# A nanobody against 2-C-methyl-D-erythritol 2,4-cyclodiphosphate synthase

The target was a eukaryotic 2-C-methyl-D-erythritol 2,4-cyclodiphosphate synthase, an enzyme of isoprenoid precursor synthesis, and the binder was a 115-residue nanobody. All structures and binding outcomes here were computed, not measured.

Target sequence: MRDGDVGERGAEDYFPSGEFQESATSTKIPCEPAMRIGHGYDIHKMLPRDEPEGWGKCTPQPAVIGGVAFEDFPLGVVAHSDGDVVYHSTTDAILGALGLPDIGQLFPDNDPRWRGANSEQFFDEAVRLMGLRGYRIGNVDVTIIAEKPRLAGRKADMKENIVRICDTIPARVNLKARTHEKLDSVGECRALECHVCVLLEKA

Starting design: QVQLVESGGGLVQAGGSLRLSCAASGFTVRGNTTYWYRQAPGKEREWVAAILVRFGLTEYADSVKGRFTISRDNAKNTVYLQMNSLKPEDTAVYYCYVAGKEKYWGQGTQVTVSA

This is the structural model for those sequences.
Amino acid sequence: MRDGDVGERGAEDYFPSGEFQESATSTKIPCEPAMRIGHGYDIHKMLPRDEPEGWGKCTPQPAVIGGVAFEDFPLGVVAHSDGDVVYHSTTDAILGALGLPDIGQLFPDNDPRWRGANSEQFFDEAVRLMGLRGYRIGNVDVTIIAEKPRLAGRKADMKENIVRICDTIPARVNLKARTHEKLDSVGECRALECHVCVLLEKA
Amino acid sequence: QVQLVESGGGLVQAGGSLRLSCAASGFTVRGNTTYWYRQAPGKEREWVAAILVRFGLTEYADSVKGRFTISRDNAKNTVYLQMNSLKPEDTAVYYCYVAGKEKYWGQGTQVTVSA
């Protein structure tokens, strides 16, 4: 991967079709394993929603977590997109499992194709790319780490959103939430984070 | 307005067969993943089968795999659940379900399997 250019390349530049072009006369070695594993991680800063100056070029936006809006929560998430750590982490997990560049490289802030896109659009594109490679979700395991907002009553909706976007069944998606025990930035309500593990299987 | 209407339930002896229908309006079954769920008395609603339109796949809960078949007829805008080799533990209200922007459930159809 060329340094400096990764943010301007579209997802199609990383498809196996490049392999066919490069090796038109060579003996091919199969590179499509039956299972692929990926891990995604994301963390976003939180500030009061009415923070007048924000953080750099980003102002805090209402928290959206796993596609669920927390409209009454007084802190906002600082991001160029809607800052959905669950969708971002799940997107990155799928991209990683496919051997593709990360979400920031494939969907850079300055790409007019993705300008104004919400996190569901990135997630949906990762799922599309997975399907083009001949894979589907084997299972998804989500861990959300946040002191606030309170997530327990909204976890079912978050899971249903992931099931819908992945076009899978409920038994293949799990979603957990925990605090950071008041440690570090997440524990002090200055950030929230998410880890996702994904297994892909041949469709 | 999205509507899902199940039919085809009834009373059947163990080992028998039934075919459930889920007639859809307000969206197409060609473009939307559809699930069958069931709820036995005193139990939580559980997933039974799915027709996954994005990947062109069908999936089944382990308890029904090999006995039930989900299918669709795009011309009739209807999803089916063919239930063979029925057992008393299959007794439940069966629902079809679509999750799009909103969540849509059918009214349910009762299946009763006598010993």

Residues are numbered sequentially along each chain, not by an antibody scheme.

The starting design sat over the target's D167–I169 loop and the neighbouring helices. In CDR1, T33 hydrogen-bonded to target D167 and Y35 to the backbone of T168, while framework W47 rested on target I169 and P170. In CDR2, L52 lay against the same loop, R54 paired with target D124, F55 and L57 contacted the strand residue R136, and E59 formed salt bridges with target R136 and R172. In CDR3, K103 paired with target D157 and E160.

## CDR2 along the R136 strand

Once F55H was introduced in round 1, the predicted interaction weakened sharply, and no reliable pose emerged. F55 had covered target V127, M130, R136 and D167, with its backbone hydrogen-bonded to D167. Histidine's smaller, more polar ring probably suited this partly greasy patch poorly.

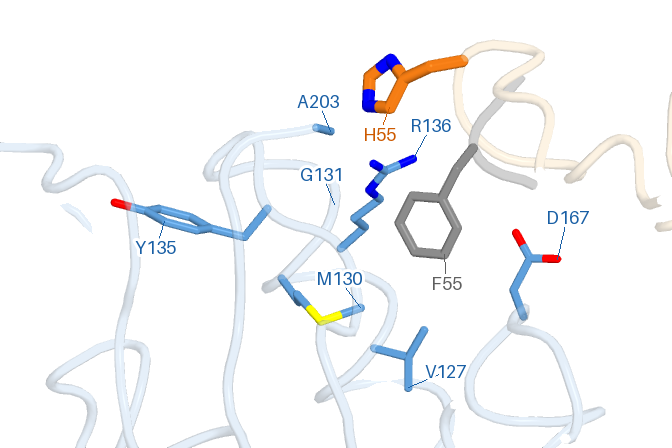
F55H near target V127, M130, R136 and D167, with the old side chain gray, the new one orange and target residues blue. Each close-up shows one of several predicted models, with close polar atoms joined by dashes; the description keeps to bonds found in a majority of the models.

With L57K+E59R in place in round 2, the binder was predicted to underperform the running best by a wide margin, and could not be placed with confidence. L57 had leaned on target R136, and E59 had paired with R136 and R172. Bringing positive charges to these arginines plausibly turned attraction into repulsion, though the two mutations were not separated.

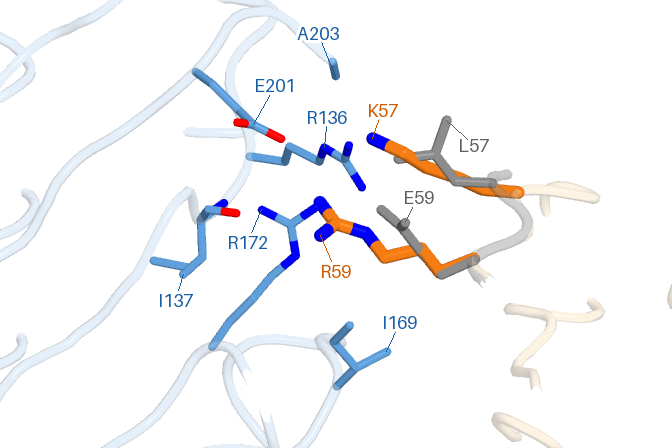
L57K+E59R near target R136, I169 and R172.

## The CDR3 and CDR1 flanks

Versus the running best, A99D in round 3 was predicted to bind far worse, with no dependable pose. A99 had only grazed target R164. An aspartate might have paired with that arginine, but target E160 was also close, and repulsion or the cost of burying a charge may have dominated.

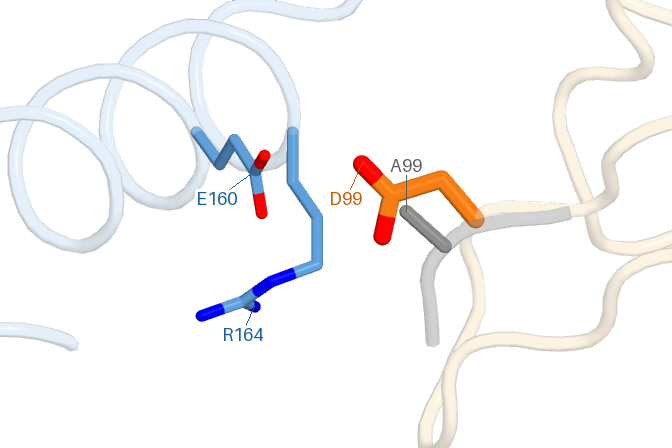
A99D near target E160 and R164.

When the binder acquired T33S in round 4, the modelled complex became more stable, and this design became the running best. Serine kept threonine's hydrogen bond to target D167. That unchanged contact did not explain the gain, although dropping a methyl group may have eased the fit.

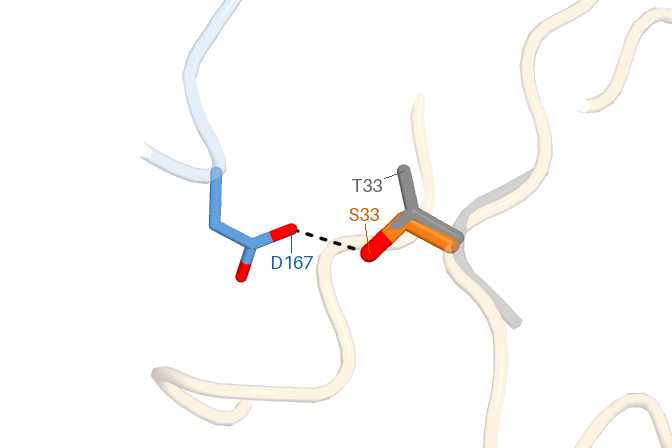
T33S beside target D167.

Once A99S was introduced in round 5, the predicted interaction persisted essentially unaltered. Serine rested against target R164 as alanine had, so a small neutral hydroxyl seemed tolerated. The running best kept A99.

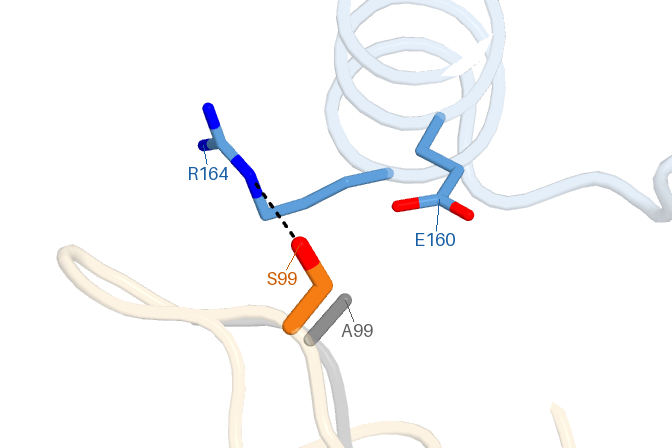
A99S near target E160 and R164.

## CDR2 around D167

With L52R+F55V in place in round 6, the binder was expected to fall far short of the running best, and its pose was unresolved. L52 had sat on target D167 and T168, and F55 had spanned the patch from V127 to R136. A long cation near the target's arginines and the loss of the ring could each have contributed.

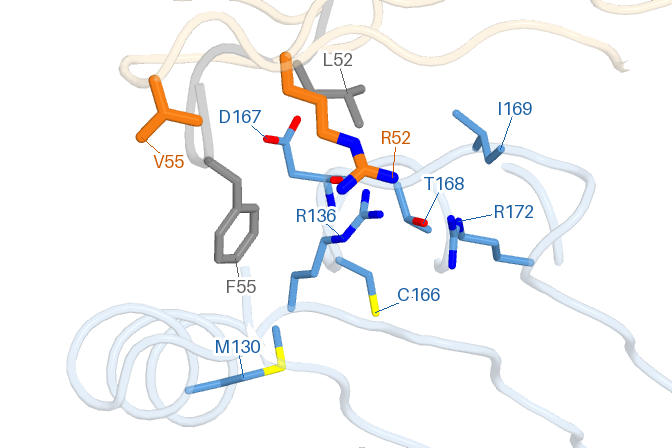
L52R+F55V near target M130, R136, D167 and T168.

Versus the running best, R54K+F55V in round 7 was predicted to bind worse. In a shifted pose, K54 preserved the salt bridge to target D124 but gave up the hydrogen bond to its backbone and the contact with V127. V55 held only D167, leaving V127, M130, G131 and R136. Reduced coverage was a likely cause, though neither mutation was isolated.

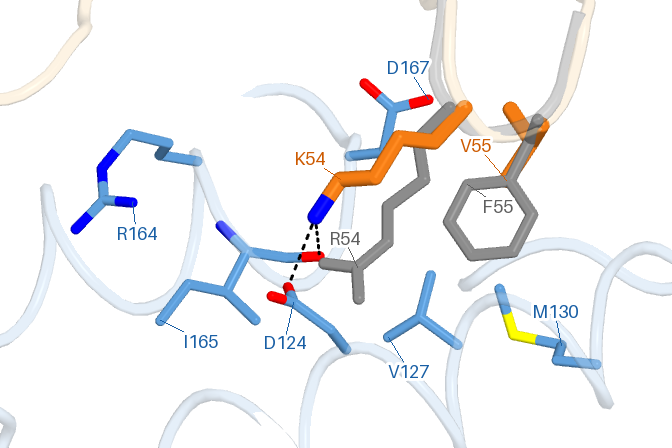
R54K+F55V near target D124, V127, M130 and D167.

When the binder acquired L52P in round 8, the computed complex became less stable. Proline touched target D167 but no longer T168, and the pose moved. New backbone hydrogen bonds formed, while the salt bridges from R54 to target D124 and from E59 to target R136 broke. The rigid, shorter residue may have repositioned CDR2.

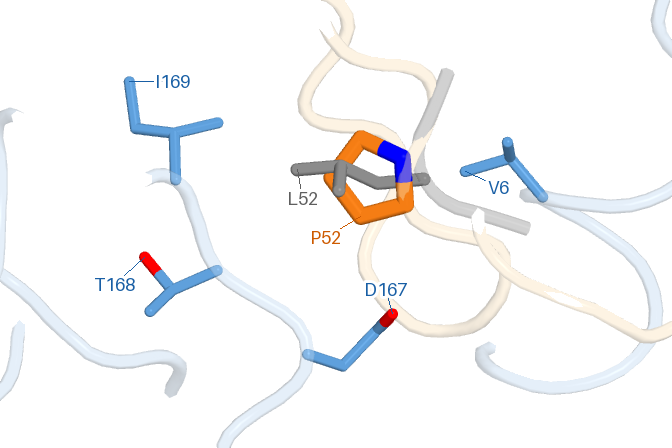
L52P beside target D167, T168 and I169.

Once R54G+Y97D was introduced in round 9, the predicted interaction weakened. Glycine retained only R54's backbone hydrogen bond to target D167. Y97 had brushed target E160, whereas D97 made a salt bridge with R164. The pose shifted and F55 left target V127, M130 and G131, a loss the new ion pair apparently could not offset.

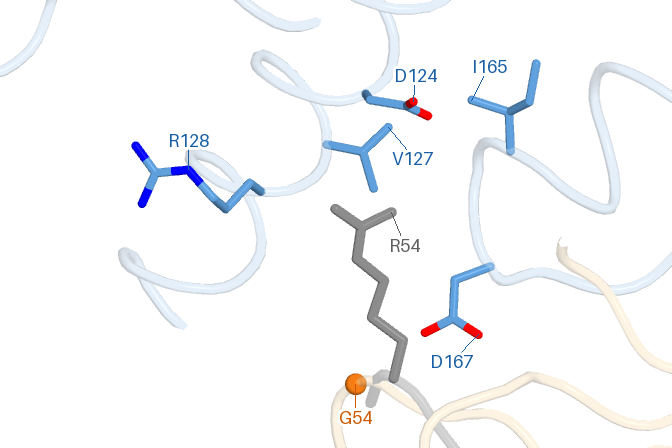
R54G near target D124, V127, I165 and D167.

With F55N in place in round 10, the binder was predicted to trail the running best badly. Asparagine made only glancing contact with target R136 and D167 and none with V127, M130 or G131. As with histidine, this suggested that the site needed a broad nonpolar surface.

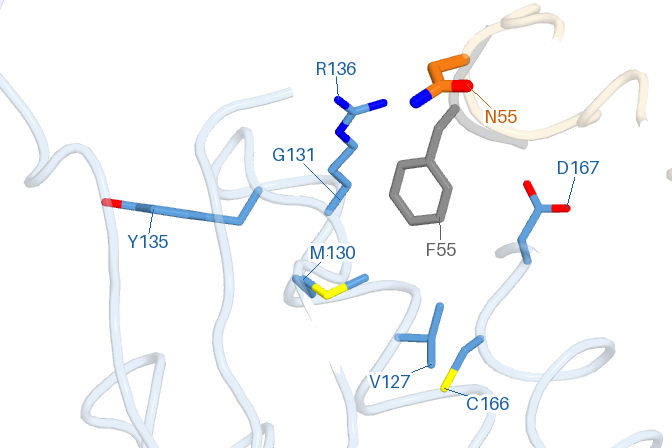
F55N near target V127, M130, G131, R136 and D167.

Versus the running best, F55W+G56R in round 11 was predicted to bind better, and both mutations were carried forward. W55 covered the same patch as phenylalanine and hydrogen-bonded to the backbone of target C166 and D167. L52 reached target I169 and the V53 backbone bonded to D167, while R54 lost its bond to target I165. R56, like glycine, made no lasting contact. The indole, which combines a large ring with a hydrogen-bond donor, was the likelier contributor, but was not tested alone.

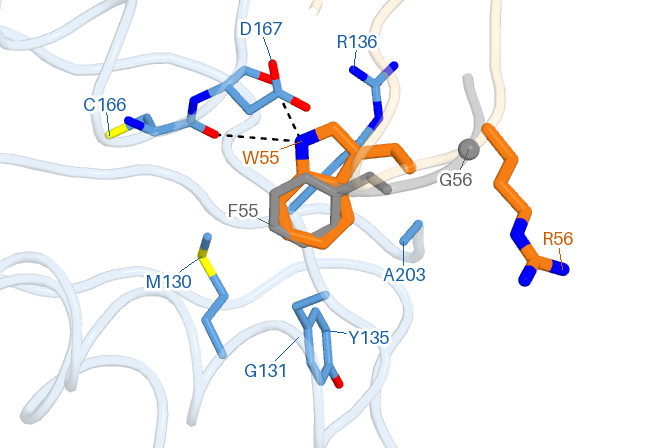
F55W+G56R near target M130, R136, C166 and D167.

## Between the D167 loop and the R164 helix

When the binder acquired L52I+A99K in round 12, the modelled complex became much less stable. I52 kept leucine's contacts with target D167, T168 and I169. K99 pressed on target R164, which alanine had barely reached, and hydrogen-bonded to the V163 backbone. Elsewhere, the links from V53 to target D167, E59 to R136 and K103 to N161 were lost. Lysine beside an arginine was a plausible liability, but isoleucine's branching could also have mattered.

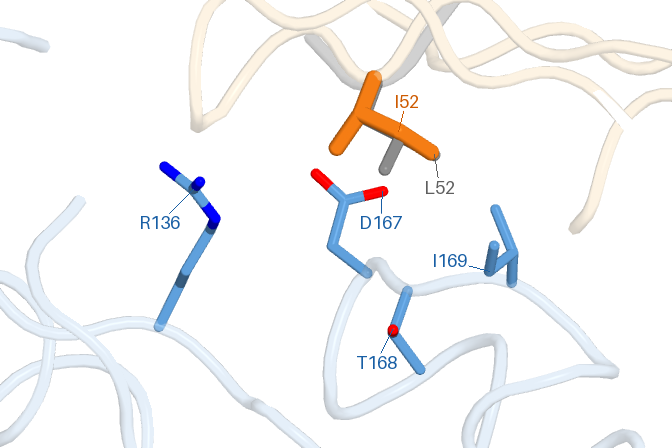
L52I near target R136, D167, T168 and I169.

Once L57I+K103G was introduced in round 13, the predicted interaction held roughly level, and the running best was retained. I57 touched target R136 more lightly than leucine had, and G103 gave up lysine's contacts with target E160 and N161. In the shifted pose, W105 met target E160 and the K101 backbone bonded to R164, perhaps compensating.

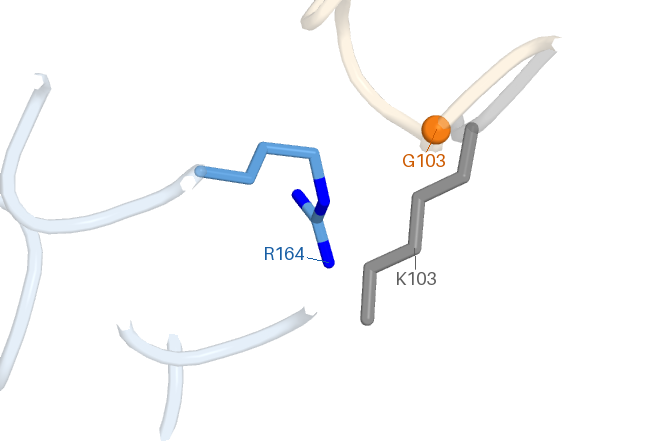
K103G near target R164.

With L52Y in place in round 14, the binder was expected to underperform the running best severely. Tyrosine kept target D167 but lost T168 and I169. The pose moved, and the backbones of V53 and R54 both released D167. The ring was probably too bulky for the space leucine had filled.

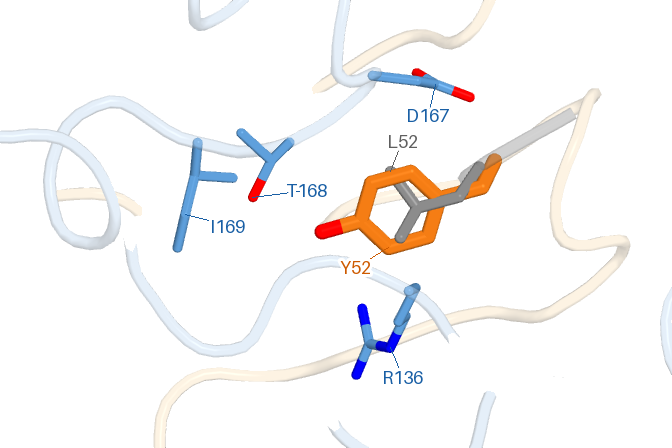
L52Y near target R136, D167, T168 and I169.

## CDR1 and the interface rim

Versus the running best, S33N+Y35I in round 15 was predicted to bind worse. N33 still hydrogen-bonded to target D167. I35 lacked tyrosine's reach and hydroxyl, and lost both the bond to the target's T168 backbone and the packing on I169. L52 and V53 also came off target D167, and R54 off V127, although R54 gained a salt bridge to D167.

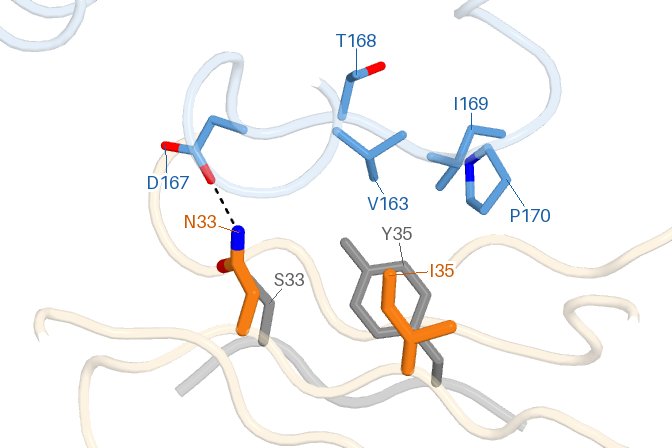
S33N+Y35I near target D167, T168, I169 and P170.

When the binder acquired S33N+Y97V in round 16, the computed complex became less stable. N33 again bonded to target D167, V97 lost tyrosine's faint contact with target E160, and the pose shifted. L52, V53 and R54 shed the same contacts as in round 15. This hinted that the shared asparagine crowded CDR2, though it was never tried alone.

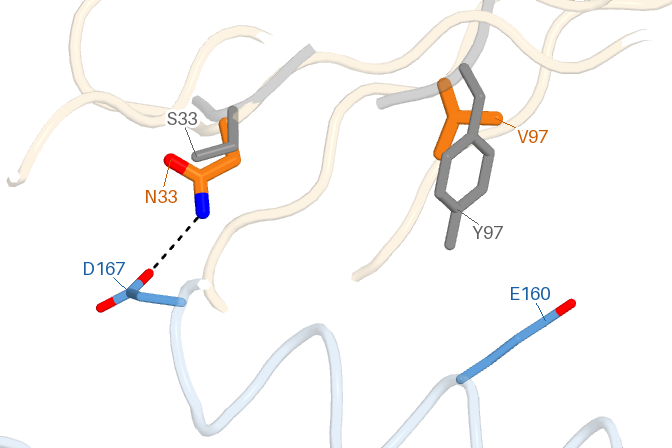
S33N+Y97V near target E160 and D167.

Once L57V+A99S was introduced in round 17, the predicted interaction strengthened, giving a new running best. V57 only skimmed target R136, S99 settled more closely on target R164 than alanine had, and K103 lost its hydrogen bond to target N161. A99S alone had been neutral in an earlier background, so the gain could not be assigned to either mutation, and the contacts explained little of it.

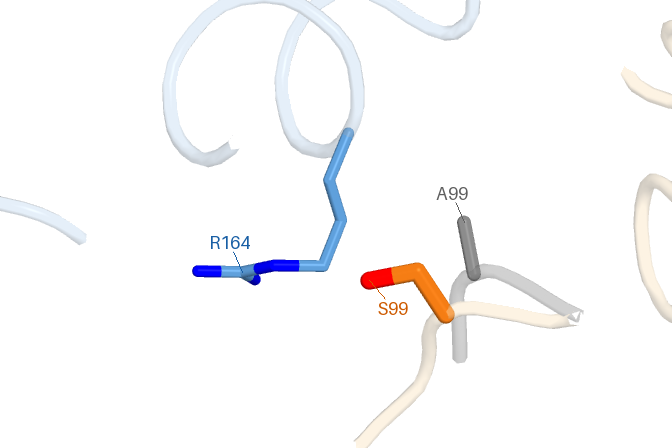
A99S beside target R164.

## The whole interface

The best design overall came from round 17 and carried T33S+F55W+G56R+L57V+A99S. It was predicted to bind far better than the start, with a confidently modelled interface.

Final design: QVQLVESGGGLVQAGGSLRLSCAASGFTVRGNSTYWYRQAPGKEREWVAAILVRWRVTEYADSVKGRFTISRDNAKNTVYLQMNSLKPEDTAVYYCYVSGKEKYWGQGTQVTVSA

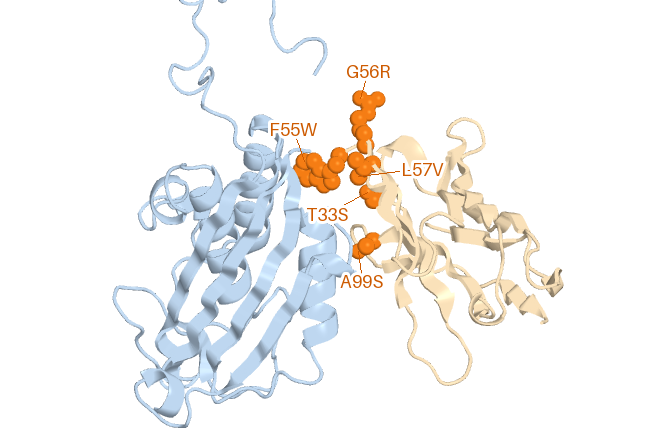
The final complex, with the target pale blue, the binder pale orange and side chains that differ from the start as orange spheres.

The predictions favored a binder built around the target's D167–I169 loop. On the binder, that meant a small hydroxyl at 33 for target D167, tyrosine at 35 for the T168 backbone, tryptophan at 47 over I169 and P170, and leucine at 52 along the loop. They favored arginine at 54 and a large, mostly nonpolar aromatic at 55 over target V127, M130, G131 and R136, with tryptophan in the best design. An acid at binder 59 complemented target R136 and R172, and a small neutral residue at 99 suited target R164. Binder Y97 and K103 engaged target E160, although 103, like 57, appeared more forgiving.

The predictions disfavored small or polar replacements at binder 55, proline or a bulky ring at 52, and aspartate at 99. On the weaker evidence of paired mutations, they also argued against asparagine at 33, shortening 35 or 54, and positive charges at 52, 57, 59 or 99, close to the target's arginines.